The target was an AsnC family protein from Pelagicoccus mobilis, or possibly one domain of it. Its site combined a helical surface with adjoining loops, and the binder was an antibody Fv. All structures and binding effects here are model predictions, not experimental findings.

Target sequence: MAMKPQDIVVALKLLLVGEKGGSYAVLASELGMSASEVHAAVKRLREGRLVPAEGMRVARQPFRNFLVSGVAHVFPAKEGAPARGIATAWGAPVLKGQFGGNSQDVPVWPDGDGNSRGPSVEPLYRSVPVAARMDPELYDCLALVDTVRLGRARERKVAIEKLDERILSNG

Starting Fv, numbered sequentially along each chain: VH: EVQLVQSGAEVKKPGSSVKVSCKASGYSFTDSFFHWVRQAPGQSLEWIGYIDPSDGDTDYNQKFKNRATLTVDNPTNTAYMELSSLRSEDTAFYYCVNEEDINYYWGQGTLVTVSS VL: DIQLTQSPSTLSASVGDRVTITCRASESISVNGKNVITWFQQKPGKAPKLLMYALNILGSGVPSRFSGSGSGTEFTLTISSLQPDDFATYYCQQLVSLPFSFGQGTKVEVK

Computed backbone of the complex, before any changes:
């Protein structure tokens, strides 16, 4: 079994909801995914040892190691034509102002209701724009992961520091 | 518009097997999960399992794990449920159910009658 | 396994009546303060149709006379003013854990 990109989205959400985890139905509603997709994602995460055999608690250090060292190689970011959408990576609020430049040309997840414009980036899953809109903390994490997937040394370093704050904290 | 059209009614003897088909149209076949649910006459709905057409991943209600087999044929946009070692209590309407995000679309049902 | 028990099993009502159907779970299906129950409507000879999900969110095309409420282990579906199209059997469903499970159903009949 091979991990899929949406499993990262599910794992990030599980981190944010904490030890109580969530039902497949609640996670699905909050992520814009089917309950079955969430269930299958958790099963893949268990097979990858990022979630224990029982429960839905993310193994924080292994997951951090995968995001920092693996995600850019296994699920590389793909850039496309300029589009309107929701800012990601260094264009997202979590990183705004960190690297200079202006906000007129930032990476975006394509979305007709978005307020930003720039190079399109394929999200980890089709529901990411919806999920990010519903959960600002998830949005921050997804944008940081995209920065690891797209960024150069400086952007990656800052993104990793902010991911560590979120993933390796007790709670 | 998502449409699910199931194969016709079947009469089977105990100990035999049945394979019910569910042909999908109106969306991308690999974008959603297929569930199978049955309903014995006058009884409640009972979940059999799901299949992800994108990679063939399945999960089953433990009650059916050793008798039910869920498969898909992506070129024909068709999901299948096979139930083996049939018993009289397997007489039921069998429904395929397409789960696309938070939406549910049901086939028309297939009556399987198991009698000696 | 989470078992869902509906009451009543059968309910006789007239057009215009307020109808309430109860679904009780064998264990709490509130998760992180959120109550998750799904309701289906089934007419004779037809497949079930999604009515309501996530406790109180209406399915596509479902009229506003349907509403849902509840928490923990007890949930209700209410039809504020029964219409001729509403005579059917109603099922609750949980997606908290496998196996996904349904209530036994509540048949709403013409009085």
């Amino acid at each position: 079994m091979a991990m899929k990109p949406q499993d990262i989205v599910v794992a990030l959400k599980l981190l944010l909801v904490g030890e109580k985890g969530g039902s497949y139905a609640v996670l699905a509603s909050e992520l814009g995914m089917s309950a079955s997709e969430v269930h299958a994602a958790v099963k893949r995460l268990r097979e990858g040892r990022l979630v224990p055999a029982e429960g839905m608690r993310v193994a924080r250090q292994p997951f951090r190691n995968f995001l920092v060292s693996g995600v850019a190689h296994v699920f590389p970011a793909k850039e496309g034509a300029p589009a309107r959408g929701i800012a990601t990576a260094w264009g997202a609020p979590v990183l705004k102002g960190q690297f200079g430049g202006n906000s007129q040309d930032v990476p975006v997840w394509p979305d007709g209701d978005g307020n930003s414009r720039g190079p399109s980036v394929e999200p980890l899953y089709r529901s990411v724009p919806v999920a990010a809109r519903m959960d600002p903390e998830l949005y921050d994490c997804l944008a940081l992961v995209d920065t690891v997937r797209l960024g150069r040394a400086r952007e990656r370093k800052v993104a990793i520091e902010k991911l560590d704050e979120r993933i390796l904290s007790n709670g | 518009e998502v449409q699910l059209v199931q194969s016709g009614a079947e009469v089977k003897k105990p100990g035999s097997s049945v394979k019910v088909s569910c042909k999908a149209s109106g969306y991308s076949f690999t974008d959603s999960f297929f569930h199978w649910v049955r309903q014995a006459p006058g009884q409640s709905l009972e979940w059999i399992g799901y299949i992800d057409p994108s990679d063939g991943d399945t999960d089953y209600n433990q009650k059916f794990k050793n008798r039910a087999t869920l498969t898909v044929d992506n070129p024909t946009n068709t999901a299948y449920m096979e139930l083996s070692s049939l018993r009289s209590e397997d007489t039921a309407f069998y429904y395929c159910v397409n789960e696309e995000d938070i939406n549910y679309y049901w086939g028309q049902g297939t009556l399987v009658t198991v009698s000696s | 396994d989470i078992q869902l028990t509906q009451s009543p099993s059968t309910l006789s009502a007239s057009v215009g009546d307020r109808v309430t159907i109860t679904c009780r779970a064998s264990e709490s299906i509130s998760v992180n303060g959120k109550n998750v129950i799904t309701w289906f409507q089934q007419k004779p000879g037809k497949a079930p149709k999604l009515l309501m999900y996530a406790l109180n969110i209406l399915g596509s095309g479902v009229p506003s006379r349907f509403s849902g409420s509840g928490s923990g282990t007890e949930f209700t579906l209410t039809i504020s003013s029964l219409q001729p199209d509403d005579f059917a059997t109603y099922y609750c469903q949980q997606l908290v854990s496998l196996p996904f499970s349904f209530g036994q159903g509540t048949k709403v009949e013409v009085k």

The site's helical part included target Tyr24, Ala25, Glu30, Ser36, His39 and Lys43, while its loops supplied Lys4, Lys20 to Ser23, Gly32 to Ser34, and Arg126.

## Mutant 1: light-chain Asn32→Leu

Asn32, in CDR-L1, hydrogen-bonded to the backbone of target Gly21. The mutant ranked about level with the starting design, which remained the current lead. Leucine kept no steady contact, so that bond appeared dispensable.

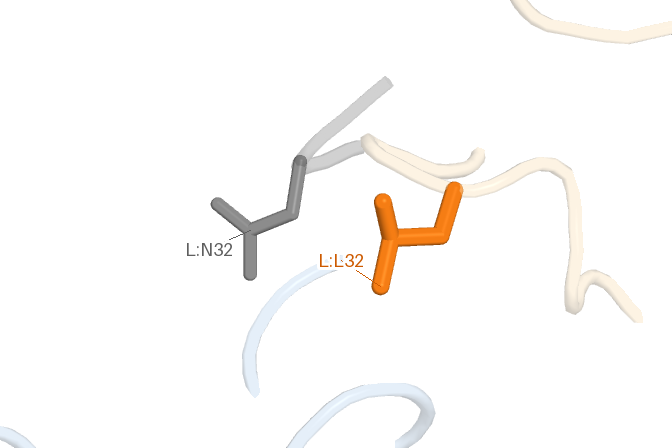
Light-chain Asn32→Leu, with no target residue near enough to draw; close-ups show old side chains gray, new ones orange and target residues blue. These views use one predicted model apiece and draw its polar contacts as dashes; the text goes by what most predictions agree on, which may be fewer bonds.

## Mutant 2: heavy-chain Thr58→Trp

Thr58, in CDR-H2, hydrogen-bonded through its backbone to target Lys43. This mutant ranked better and became the current lead. Tryptophan made only the same backbone bond. Elsewhere, heavy-chain Tyr50 gained packing on target Ala40, heavy-chain Asp57 on Met1, and light-chain Phe100 on Ala35, suggesting an indirect effect.

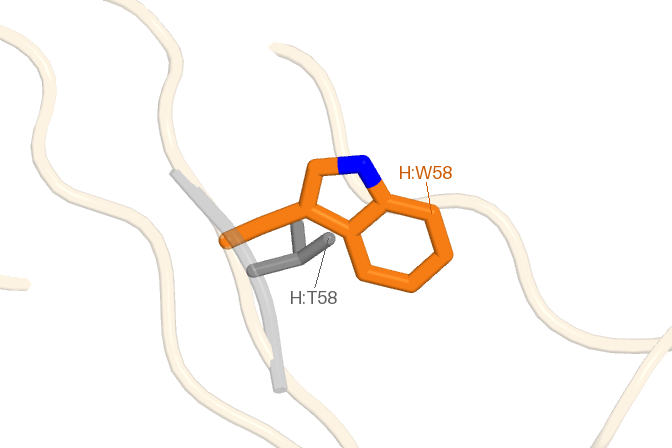
Heavy-chain Thr58→Trp, with no target residue near enough to draw.

## Mutant 3: heavy-chain Asp101→Phe + light-chain Leu55→Lys

Asp101, in CDR-H3, formed a salt bridge with target Arg126, while Leu55, in CDR-L2, had no lasting contact. The modelled interaction became much stronger, and both mutations were carried forward. Phe101 lay against target Ser29, Gly32 and Met33, and Lys55 rested on Val26 and paired with Glu30. Covering an uncharged patch and complementing an acid could each have helped, but their shares were not separated.

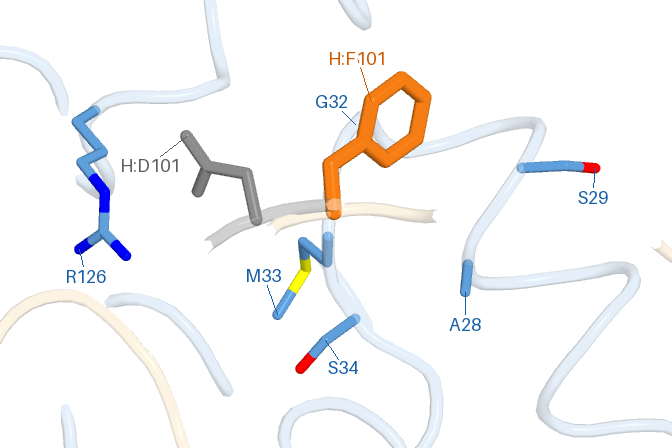
Heavy-chain Asp101→Phe beside target Ser29, Gly32, Met33 and Arg126.

## Mutant 4: light-chain Ile29→Leu

Ile29, in CDR-L1, made no steady target contact. The mutant ranked worse and was dropped. Leucine made none either, but heavy-chain Glu99 lost its bonds to the backbone of target Ala35 and Ser36, amid other gains and losses. Ile29 may have supported the loop's shape.

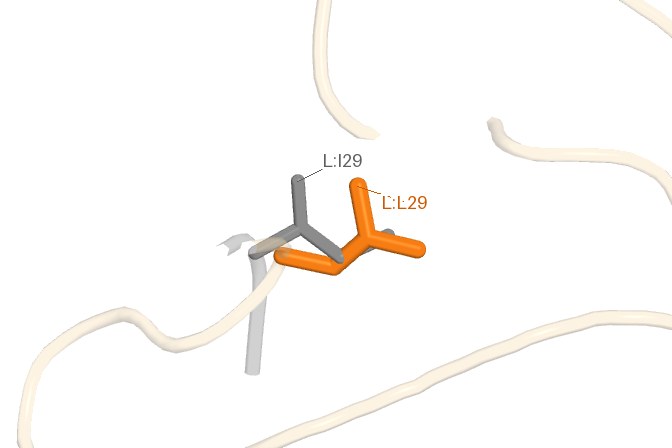
Light-chain Ile29→Leu, with no target residue near enough to draw.

## Mutant 5: heavy-chain Asp31→Tyr + light-chain Val31→Ile

Heavy-chain Asp31, in CDR-H1, touched target Arg126 and bonded to it through its backbone; light-chain Val31, in CDR-L1, touched Lys20. The ranking hardly moved, leaving the current lead in place. Tyrosine retained the backbone bond, which needs no particular side chain, and isoleucine still met Lys20.

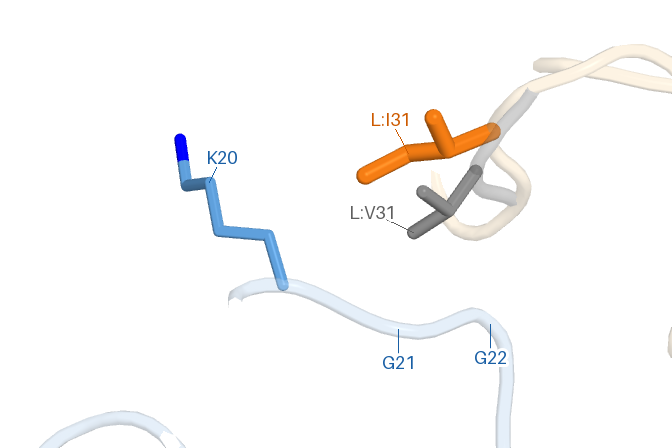
Light-chain Val31→Ile near target Lys20, Gly21 and Gly22.

## Mutant 6: heavy-chain Tyr50→Asn + light-chain Leu98→Ser

Tyr50, in CDR-H2, covered target Ser36, His39 and Ala40 and hydrogen-bonded to His39, which Leu98 in CDR-L3 also touched. The modelled interaction weakened sharply, and the pair was rejected. Asn50 offered only a bond to Ser36, and Ser98 scarcely reached His39. Heavy-chain Asp57 and Asp59 also lost their salt bridges to target Lys43. The smaller polar residues probably left this helix poorly covered.

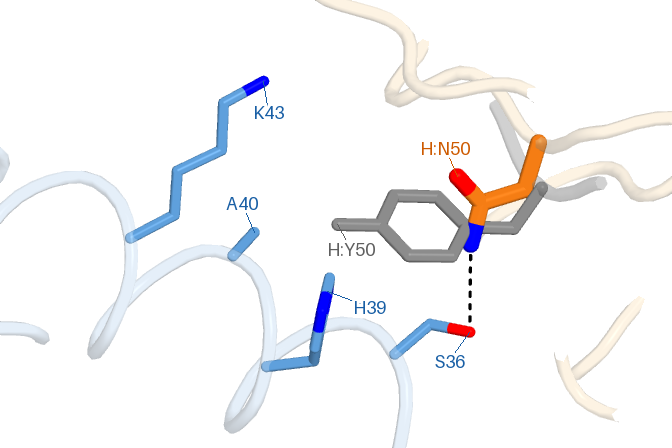
Heavy-chain Tyr50→Asn facing target Ser36, His39, Ala40 and Lys43.

## Mutant 7: heavy-chain Asp31→Glu + Asp52→His

Asp31 contacted target Arg126, and Asp52, in CDR-H2, formed a salt bridge with Lys4 despite lying near the acidic Glu37. This mutant ranked far worse and was set aside. Glu31 kept the backbone bond to Arg126, while His52 lost Lys4 and only grazed Glu37. Losing that charge pair plausibly outweighed any relief from repulsion.

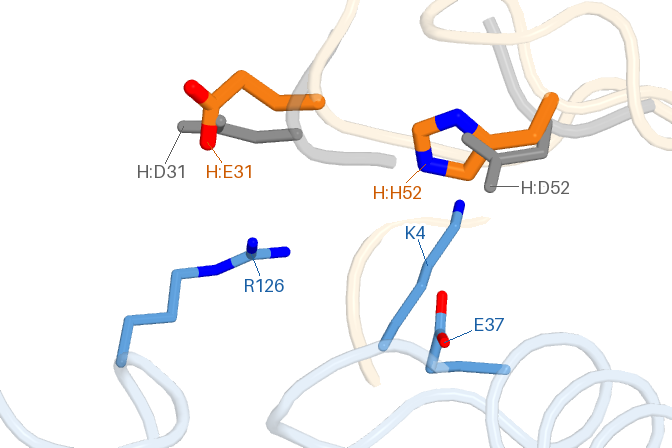
Heavy-chain Asp31→Glu + Asp52→His with target Lys4, Glu37 and Arg126.

## Mutant 8: heavy-chain Glu99→Ile + light-chain Val31→Tyr

Glu99, in CDR-H3, touched target Ser34 and hydrogen-bonded to Ala35 and Ser36; Val31 touched Lys20. No clear change in rank followed, and neither mutation was kept. Ile99 lost the bonds and merely brushed Ser34, while Tyr31 settled on Gly22. The contacts did not explain why the loss was tolerated.

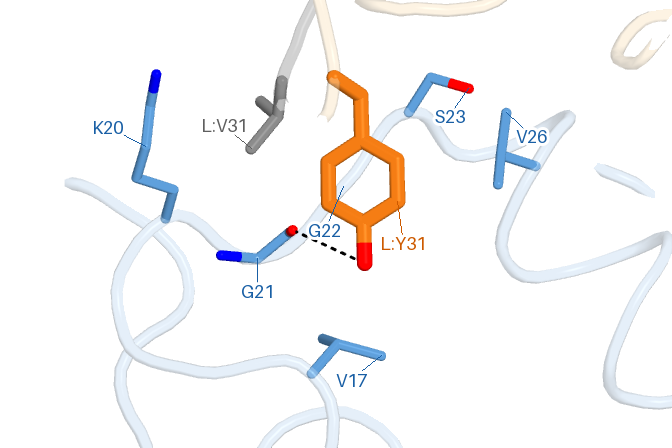
Light-chain Val31→Tyr near target Lys20 to Ser23 and Val26.

## Mutant 9: heavy-chain Tyr50→Arg + Phe101→Ile

Tyr50 covered target Ser36, His39 and Ala40, and Phe101 covered Ser29, Gly32 and Met33. The mutant fell far below the current lead and was discarded. No reliable pose emerged, so its contacts could not be read. Arginine near target Lys43, or the loss of either ring, might have been responsible.

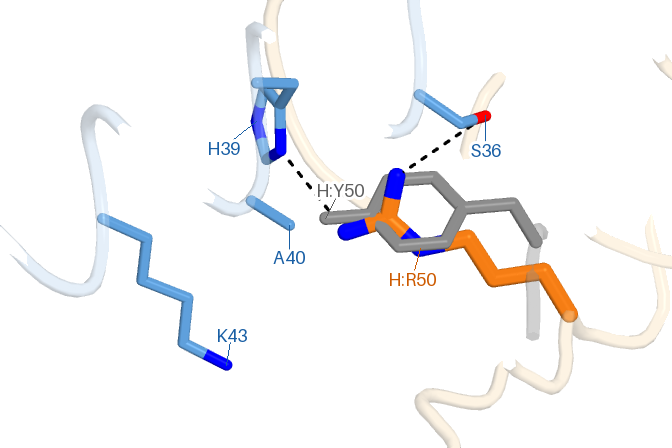
Heavy-chain Tyr50→Arg with target Ser36, His39, Ala40 and Lys43.

## Mutant 10: light-chain Leu95→Val + Val96→Ile

In CDR-L3, Leu95 contacted target Ala25 and Ala35 and shared a backbone hydrogen bond with Tyr24, while Val96 touched Ser23. The modelled interaction was much weaker, so the current lead stood. Ile96 still touched Ser23, but Val95 retained only Ala35, and heavy-chain Glu99 lost its bonds to the target backbone. Shortening residue 95 was the likelier cause, though it was not tested alone.

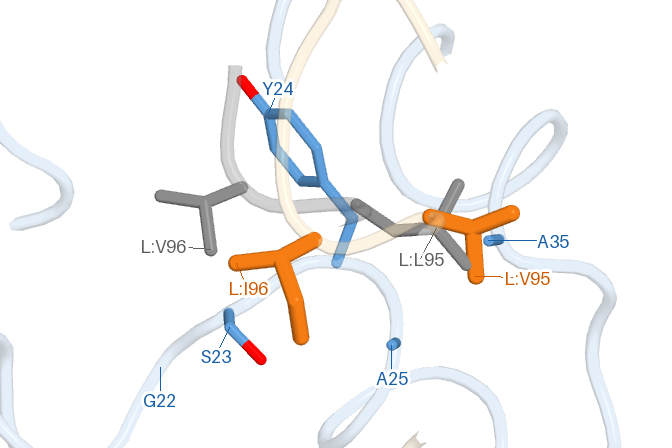
Light-chain Leu95→Val + Val96→Ile against target Ser23, Tyr24, Ala25 and Ala35.

## Mutant 11: light-chain Val31→Ser

Val31 rested on target Lys20. The mutant ranked essentially the same and was not retained. Serine touched target Val26 instead. With the isoleucine and tyrosine results, this suggested a permissive position.

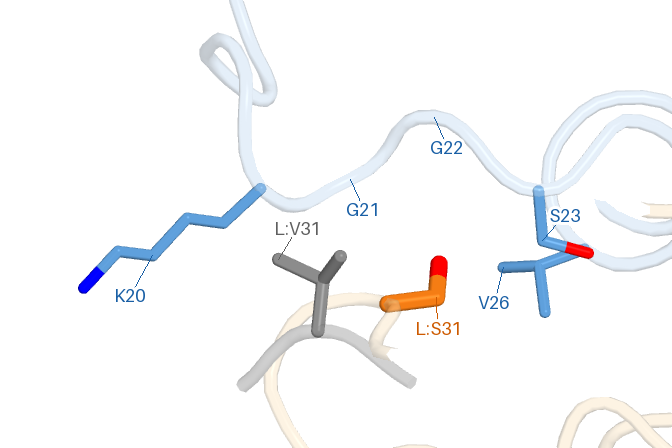
Light-chain Val31→Ser near target Lys20, Ser23 and Val26.

## Mutant 12: heavy-chain Phe34→Tyr + light-chain Val96→Glu

Phe34, in CDR-H1, had no steady target contact, and Val96 leaned on target Ser23. The modelled interaction strengthened, making this the current lead. Tyr34 stayed out of contact, whereas Glu96 hydrogen-bonded to Ser23 and the backbone of Tyr24 and Ala25. Light-chain Tyr53 also gained a bond to Ala25, and heavy-chain Asp31 a salt bridge to Arg126. A carboxylate suits the exposed backbone NH groups at the start of a helix, which may explain the gain, although a contribution from Tyr34 could not be excluded.

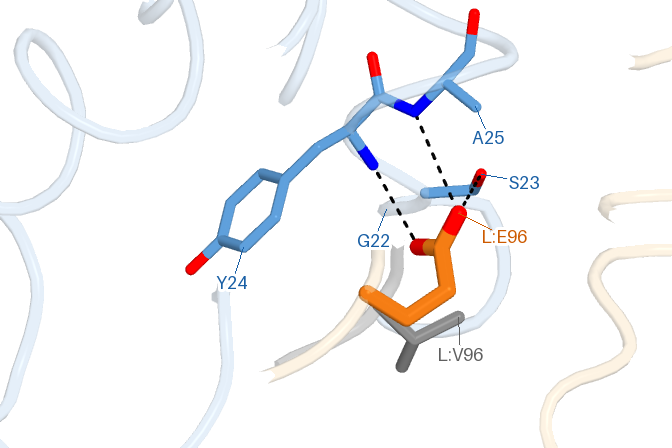
Light-chain Val96→Glu beside target Gly22, Ser23, Tyr24 and Ala25.

## Mutant 13: heavy-chain Asp31→Glu

Asp31 now met target Arg126 through packing, a backbone bond and a salt bridge. Lengthening it left the rank about unchanged, and aspartate stayed. Glu31 lost only the salt bridge, which apparently mattered little. This tolerance, albeit in a later design, pointed to Asp52→His as the main problem in mutant 7.

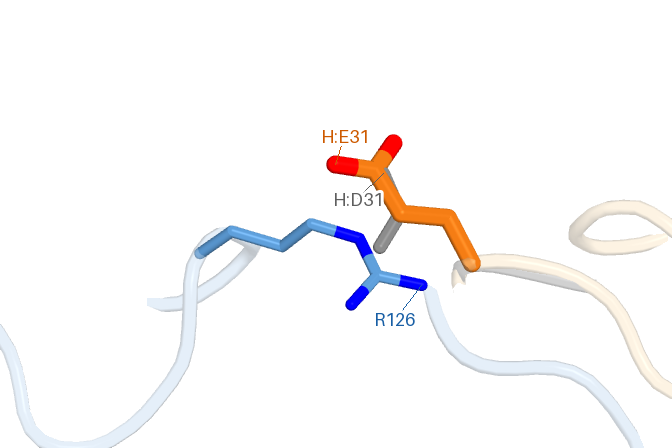
Heavy-chain Asp31→Glu next to target Arg126.

## Mutant 14: heavy-chain Phe101→Tyr + light-chain Ile57→Phe

Phe101 lay over target Ser29, Gly32 and Met33, while Ile57, in CDR-L2, only skimmed Ser29. The pair ranked on a par with the current lead and was not adopted. Tyr101 preserved the packing and added a bond to the Ser29 backbone, and Phe57 also reached Ser29. The added contacts brought no evident benefit, perhaps because a ring already covered the patch.

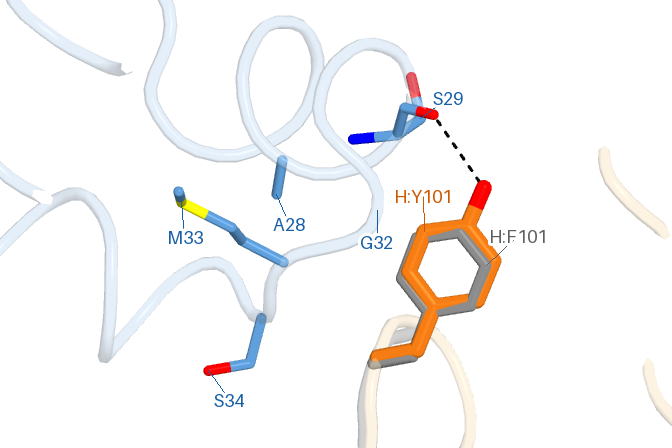
Heavy-chain Phe101→Tyr over target Ser29, Gly32 and Met33.

## Mutant 15: light-chain Leu98→Val

Leu98 sat against target His39. The modelled interaction held roughly steady, and leucine was kept. Valine still reached His39, unlike serine in mutant 6, so a smaller hydrophobic residue seemed sufficient.

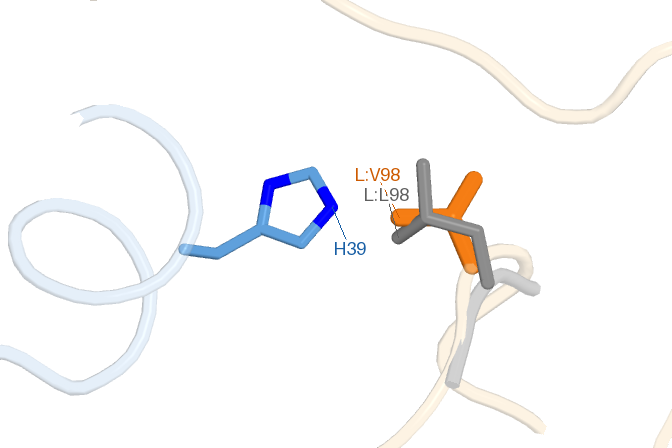
Light-chain Leu98→Val against target His39.

## Mutant 16: heavy-chain Phe101→Val + light-chain Ala54→Ser

Phe101 spanned target Ser29, Gly32 and Met33, and Ala54, in CDR-L2, made glancing contact with Ala25. The mutant ranked worse and was dropped. Val101 kept Gly32 and Met33 but lost Ser29, while Ser54 only brushed Ala25 and Val26. Reduced coverage at 101 was a plausible cause, though not an isolated one.

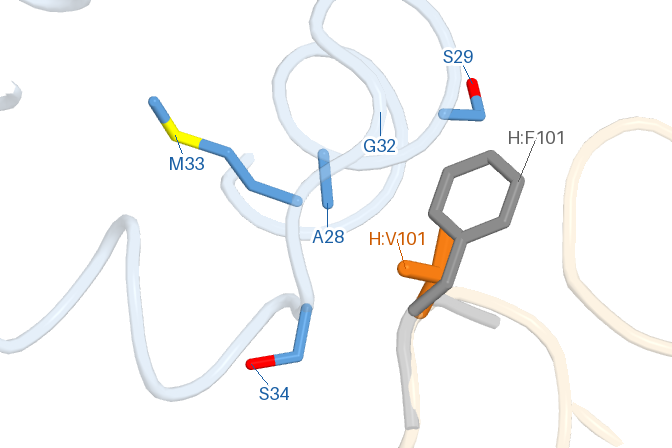
Heavy-chain Phe101→Val near target Ser29, Gly32 and Met33.

## The final design and the target's preferences

Mutant 12 was the best overall, ranking far above the start with a confidently predicted interface. It carried heavy-chain Phe34→Tyr + Thr58→Trp + Asp101→Phe and light-chain Leu55→Lys + Val96→Glu.

Final Fv: VH: EVQLVQSGAEVKKPGSSVKVSCKASGYSFTDSFYHWVRQAPGQSLEWIGYIDPSDGDWDYNQKFKNRATLTVDNPTNTAYMELSSLRSEDTAFYYCVNEEFINYYWGQGTLVTVSS VL: DIQLTQSPSTLSASVGDRVTITCRASESISVNGKNVITWFQQKPGKAPKLLMYAKNILGSGVPSRFSGSGSGTEFTLTISSLQPDDFATYYCQQLESLPFSFGQGTKVEVK

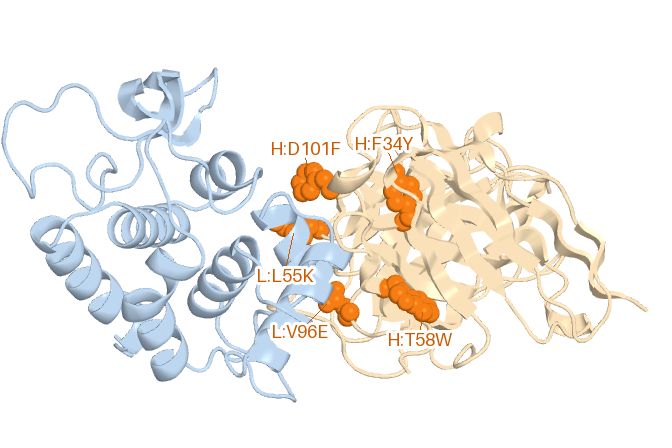
The whole final complex, with the target pale blue, the binder pale orange and side chains differing from the start as orange spheres.

The predictions favored aromatic cover from heavy-chain Tyr50 over target Ser36 and His39, and from Phe or Tyr at heavy-chain 101 over Ser29, Gly32 and Met33. Hydrophobic support came from light-chain Leu95 on target Ala25 and Ala35, and Leu or Val at light-chain 98 on His39. The favored polar partners were heavy-chain Asp52 for target Lys4, light-chain Lys55 for Glu30, and light-chain Glu96 for Ser23 to Ala25. Heavy-chain Trp58 and light-chain Ile29 seemed to help indirectly, while position 31 of either chain tolerated variety.

Since most mutations came in pairs, these assignments remain inferences. The predictions argued against replacing the rings at heavy-chain 50 and 101 with non-aromatic residues, removing the acid at heavy-chain 52, shortening light-chain Leu95, or swapping light-chain Ile29 for leucine.